Reshaping a nanobody against a phospholipid N-methyltransferase-like protein

The target, a phospholipid N-methyltransferase-like protein from Zetaproteobacteria, had this sequence: MVGLLPLETEVVVEFGAGTGPMTKALLDTGFSPDNLYVFELSEQLCLHLKNRFPAVHVINASAADIMDLDRKVCAIISSLPLKSIPDATVSEILAAAQKKLRPGGYFVQFTYDLIRYHEVFDVGFRHVSKHVVWANLPPARIDIFQKI

The starting nanobody, numbered sequentially rather than by an antibody scheme, was: EVQLVESGGGVVQPGGSLRLSCAASGFTSIVDFNYWYRQAAGIERELIASIILGVLRKYVDSVKGRFTISRDNSENTMYLQMNSLRAEDTGLYYCARRDFDFSGGGFSDFLGEQYWGQGTLVTVSS

The site on the target joined a helix carrying M22, A25 and T29, a largely hydrophobic sheet carrying I77, F110 and I142, and the surrounding loops. The structures were computed rather than measured, as was every judgment of whether binding rose, fell or held. Every swap was in the nanobody, and the residues named as its contacts belong to the target. Each mutant was built on the best design so far, which we will call the template.

The first mutant carried V to W at position 55 and L to Y at position 56. Versus the template, it was predicted to be a far weaker binder. These CDR2 residues had rested against target Y106 and I144, and V12, F31 and A75, respectively. Two larger rings may have crowded that patch, but no reliable pose emerged to show it.

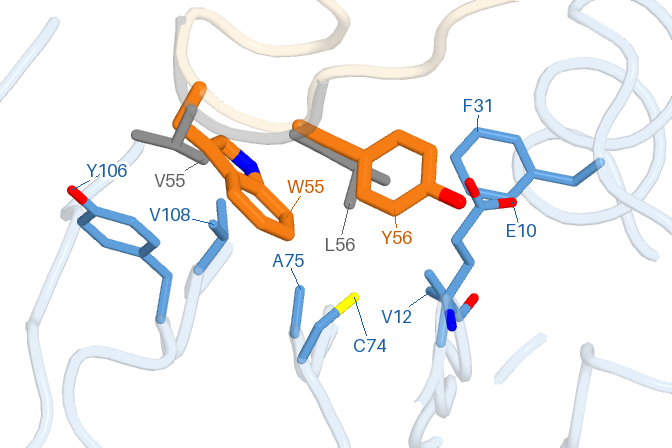
V to W at 55 and L to Y at 56, overlaid on the template pose near target F31, A75 and Y106, with old side chains gray, new ones orange and target residues blue. Only one of the repeated predictions is pictured each time, with dashes for its possible hydrogen bonds; a bond that most other predictions lack is treated as absent in the text.

For S to R at position 50 and F to Y at position 102, the prediction was greatly weakened binding. S50 had only grazed target T29, whereas F102 in CDR3 had nestled among F110, V133, N136, A140 and I142. Burying a hydroxyl or fitting in an arginine could each be costly, though the mutant could not be placed with confidence.

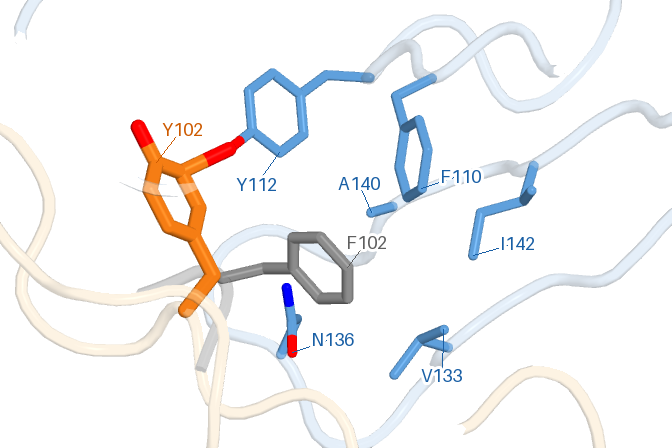
F to Y at 102, among target F110, V133, A140 and I142.

Through Y to T at position 35 and G to I at position 105, predicted affinity held roughly steady, and the template stayed. Position 35 lost its hydrogen bond and packing with target T29, and I105 found no lasting partner. New links elsewhere, from nanobody R57 to T9 and from K64 to E8, may have compensated.

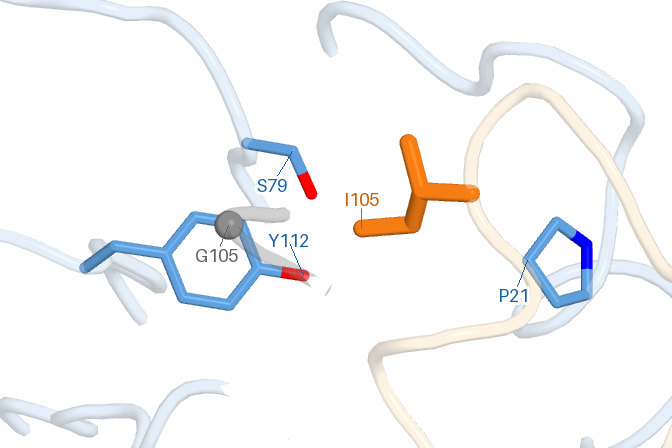
G to I at 105 near target P21, S79 and Y112, with the template overlaid on the new pose.

With F to L at position 100 and F to N at position 107 installed, the nanobody was modelled as about equivalent, and neither swap was kept. Leucine still reached target F110. Asparagine gave up the ring's packing against P21 and F110, a loss that was either cheap here or offset by the leucine.

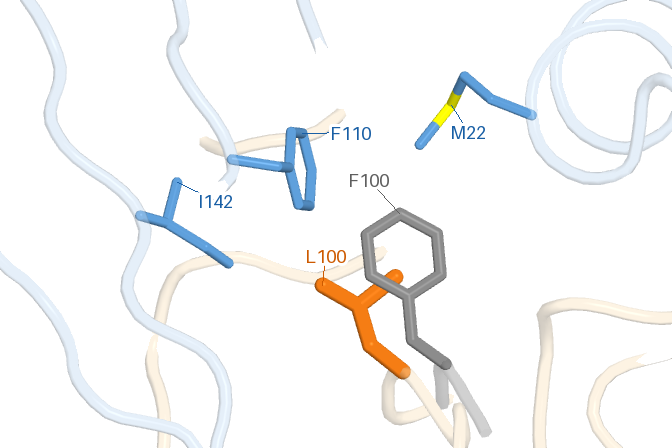
F to L at 100, beside target M22, F110 and I142.

The nanobody was next altered by F to W at position 33 and L to I at position 56, and its predicted grip loosened. Tryptophan kept target M22 and A25 and added L26 and T29. Isoleucine kept A75 but traded V12 and F31 for I77. Touching more of the helix did not guarantee a better fit, and either swap could have been responsible.

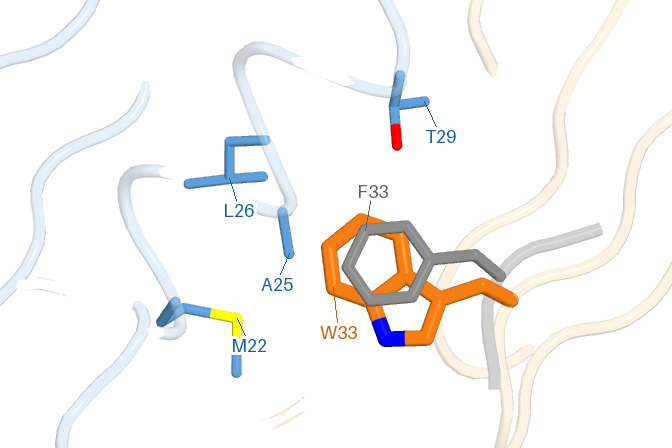
F to W at 33, against target M22, A25, L26 and T29.

Next came I to N at position 52 and F to Y at position 102. Against the template, this was expected to be a far weaker binder. No dependable pose remained. A polar amide had replaced the hydrocarbon lying on target T29, and tyrosine at 102 had now featured in two steep declines, though never alone.

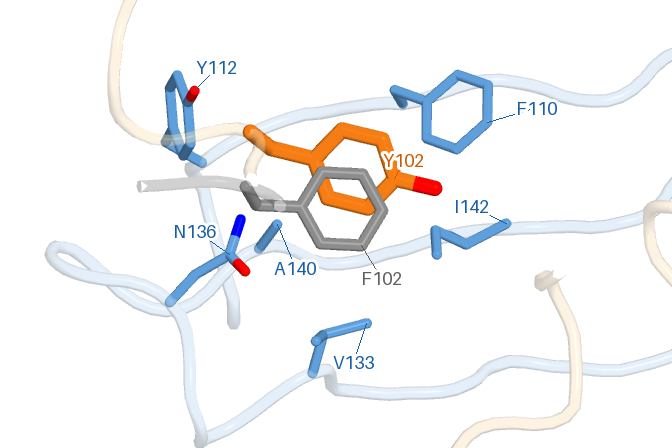
F to Y at 102, near target F110, Y112, N136 and I142.

For I to Q at position 52 and D to I at position 109, the computed verdict was much weaker binding. The template had packed I52 against target T29 and formed a salt bridge from D109 to target R52. Isoleucine cannot make that bridge, and glutamine is less hydrophobic, but without a trustworthy pose these remained only possible causes.

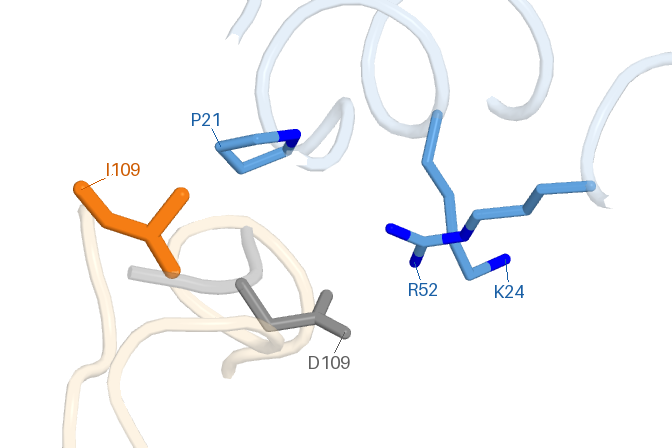
D to I at 109, overlaid on the template pose near target P21, K24 and R52.

Through V to R at position 31 and F to S at position 33, predicted affinity fell sharply. In CDR1, V31 had touched target H131 and I142, and F33 had covered M22 and A25. A charge and a small polar group presumably suited these greasy surfaces poorly, and no convincing complex was found.

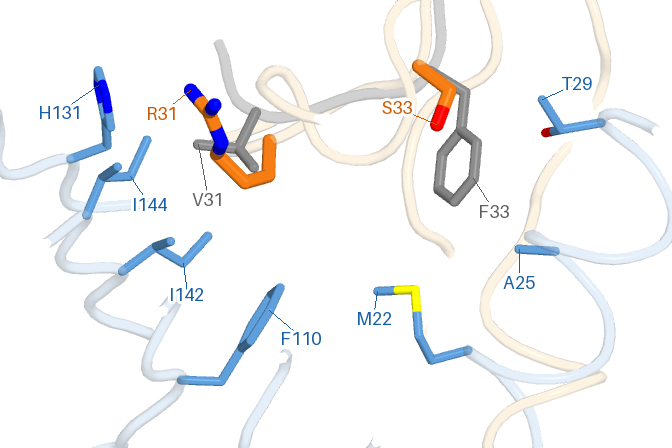
V to R at 31 and F to S at 33, overlaid on the template pose near target M22, A25, H131 and I142.

With T to I at position 28 and D to Q at position 101 in place, the mutant was predicted to be superior and became the template. Position 28 let go of target A135, while the longer, neutral glutamine reached N136, where aspartate had had no steady partner. Nanobody F102 also exchanged packing on V133 and N136 for S79 and T111. The loop may have settled better, but neither swap could be credited alone.

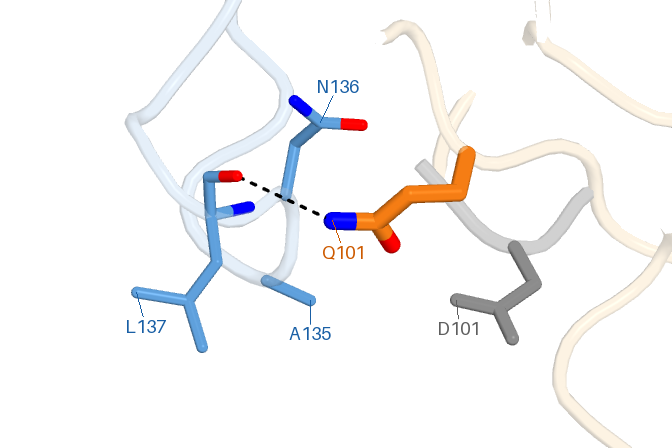
D to Q at 101, beside target A135, N136 and L137.

This template was altered by I to A at position 30 and Q to L at position 101, and its modelled grip slackened. The pose shifted. Position 30 left target H131, I142 and I144 for Y106, position 101 left N136 for M22, V108 and I142, and nanobody R98 lost a salt bridge to D28. Alanine was perhaps too small to hold CDR1 in place.

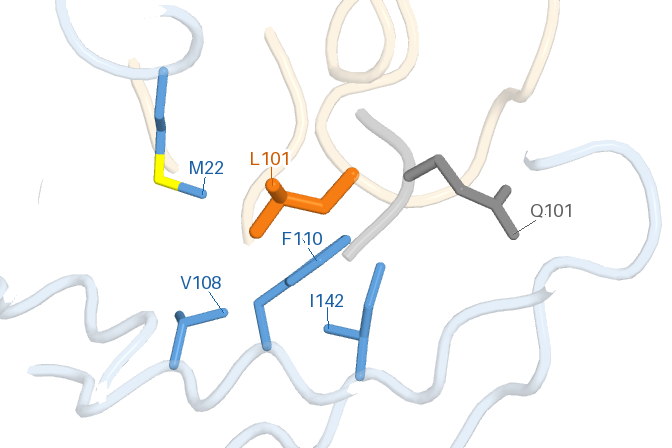
Q to L at 101 near target M22, V108 and I142, with the template overlaid on the new pose.

The mutant with F to W at position 102 and S to V at position 103 was predicted to be a stronger binder than the template, and replaced it. Tryptophan preserved the contacts with target S79, F110, T111, Y112, N136 and A140 and added a hydrogen bond to S79. Valine merely brushed Y112 and L137. That pointed toward the indole, a broad ring with a hydrogen-bond donor, without isolating it.

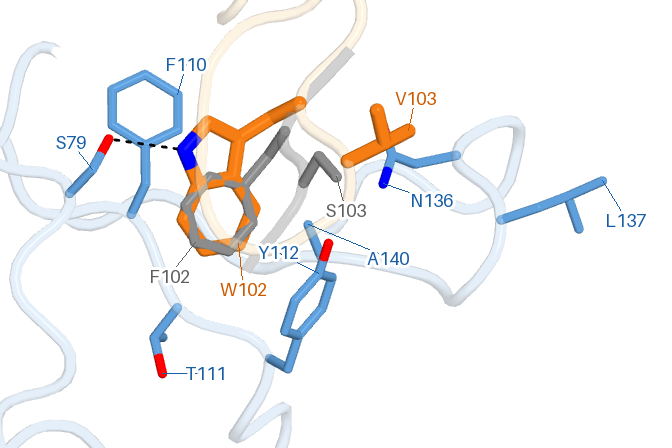
F to W at 102 and S to V at 103, near target S79, F110, Y112 and L137.

For I to N at position 30 and S to Y at position 108, the prediction was weakened binding. Asparagine retained target H131 but lost I142, while tyrosine found G18 and T19. The new packing may not have repaid the loss of a hydrophobic side chain on the sheet.

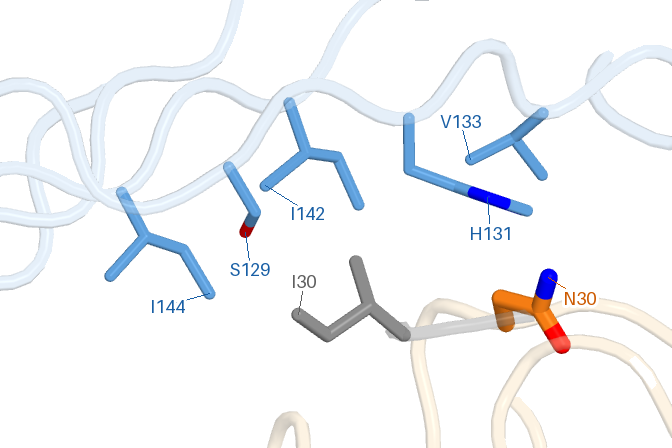
I to N at 30, beside target H131, V133 and I142.

Through W to F at position 102 and F to I at position 107, computed affinity dropped steeply. Position 102 lost target S79, T111 and A140, and position 107 lost M22, I77 and F110, keeping only P21. Shrinking both side chains probably left the centre of the site underfilled.

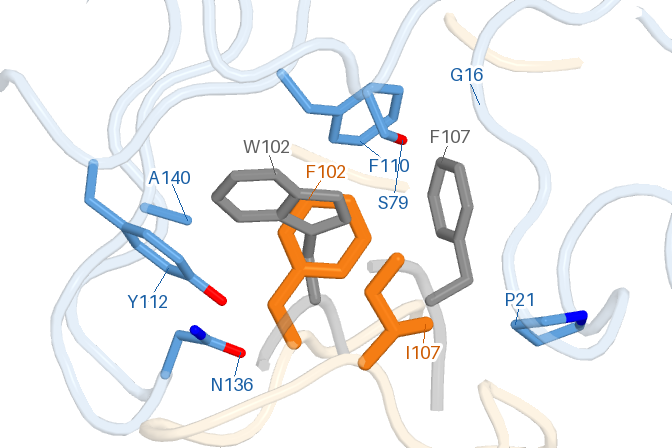
W to F at 102 and F to I at 107, near target P21, S79, F110 and Y112.

With Y to R at position 59 and G to L at position 105 installed, the nanobody was predicted to be far inferior. Arginine added a salt bridge and a hydrogen bond to target E8, but position 105 lost its backbone hydrogen bond to Y112. Isoleucine had been tolerated there before that bond appeared, so any need for glycine may have depended on the template.

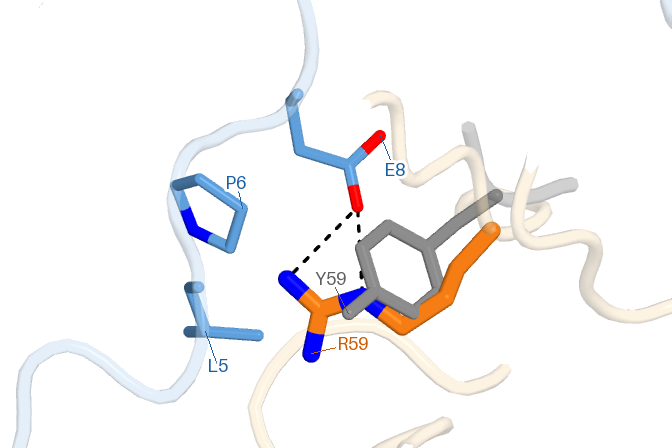
Y to R at 59, beside target L5, P6 and E8.

The nanobody was then altered by F to L at position 100 and S to Y at position 108. Its predicted grip tightened, making this the template. Leucine touched target M22 as well as A25, while tyrosine, like serine, only skimmed P21. Nanobody F107 gained S79 as W102 lost its hydrogen bond there, so that bond seemed dispensable. Both swaps had appeared in other pairs without a gain, and these small contact changes did not fully explain this one.

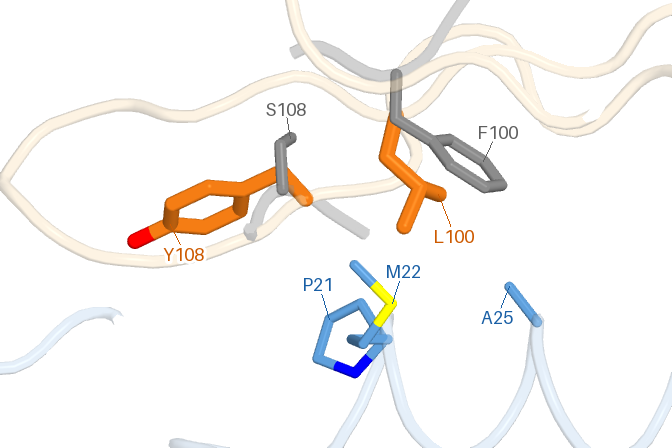
F to L at 100 and S to Y at 108, near target P21, M22 and A25.

Versus that template, the mutant with I to V at position 30 and F to L at position 107 was expected to bind far more weakly. Valine lost target A140 and R141 while picking up N136. Leucine kept P21 and M22 but no longer reached I77, S79 or F110. Both swaps preserved hydrophobicity, suggesting that reach and shape mattered too.

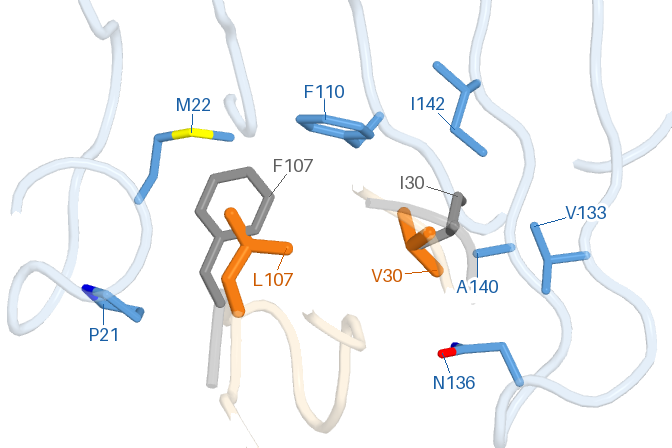
I to V at 30 and F to L at 107, near target P21, M22, F110 and I142.

For F to K at position 33 and I to V at position 52, the computed verdict was greatly weakened binding. F33 had lain on target M22, A25 and L26, and I52 on F31. No credible pose survived, plausibly because a charge now faced the hydrophobic helix while its neighbour offered less packing.

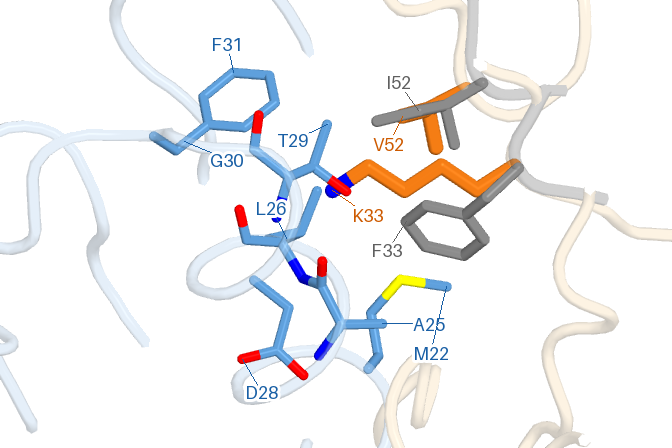
F to K at 33 and I to V at 52, overlaid on the template pose near target M22, A25, L26 and F31.

Through F to M at position 33 and G to M at position 104, predicted affinity fell a long way. M33 kept only target A25, losing M22 and L26. M104 preserved its backbone hydrogen bond to Y112, but neighbouring nanobody G105 lost its own. Thinner helix coverage and a disturbed loop could both have contributed.

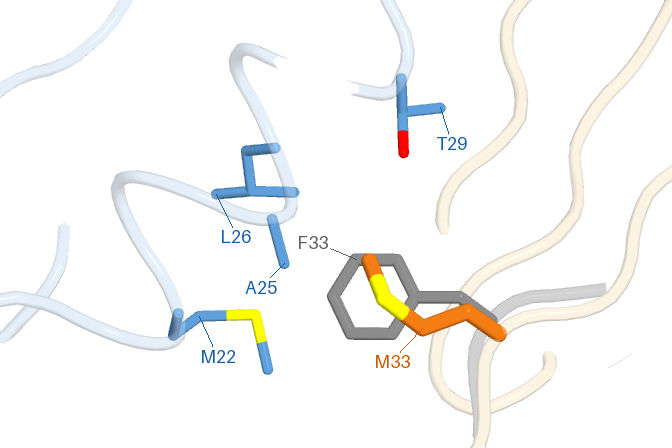
F to M at 33, against target M22, A25, L26 and T29.

The best design therefore carried T to I at 28, F to L at 100, D to Q at 101, F to W at 102, S to V at 103 and S to Y at 108. It was predicted to bind far better than the start, with a confidently modelled interface, and its sequence was: EVQLVESGGGVVQPGGSLRLSCAASGFISIVDFNYWYRQAAGIERELIASIILGVLRKYVDSVKGRFTISRDNSENTMYLQMNSLRAEDTGLYYCARRDLQWVGGGFYDFLGEQYWGQGTLVTVSS

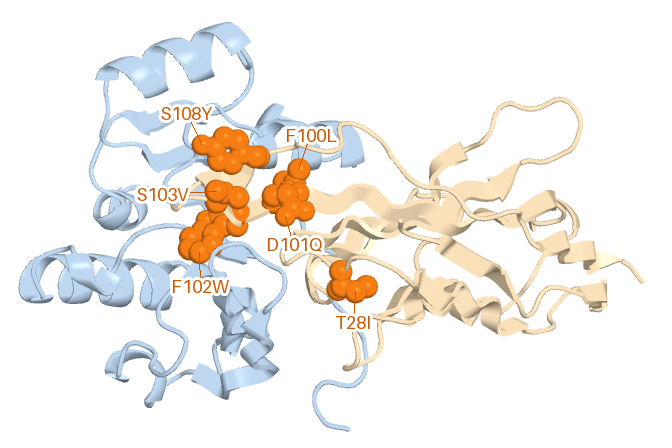
The final complex, with the target pale blue, the nanobody pale orange and side chains that differ from the start as orange spheres.

So what did this target want? Bearing in mind that the swaps came in pairs, the predictions favored well-fitted hydrophobic side chains across its helix and sheet. In the nanobody's CDR3, that meant tryptophan at 102 against target F110 and Y112, phenylalanine at 107 spanning helix and sheet, and leucine at 100 on the helix. In CDR1, it meant isoleucine at 30 on the sheet and phenylalanine at 33 on the helix. The favored design also kept aliphatic residues at 31, 52, 55 and 56, glycines at 104 and 105 with backbones bonded to target Y112, and salt bridges at the rim to target E8 and D28.

The predictions went against mutants that put polar or charged groups at nanobody positions 30, 31, 33 or 52, large rings at 55 and 56 together, or tyrosine at 102. They also disfavored those that trimmed position 30, or shrank 107 once its ring had settled against target M22 and I77.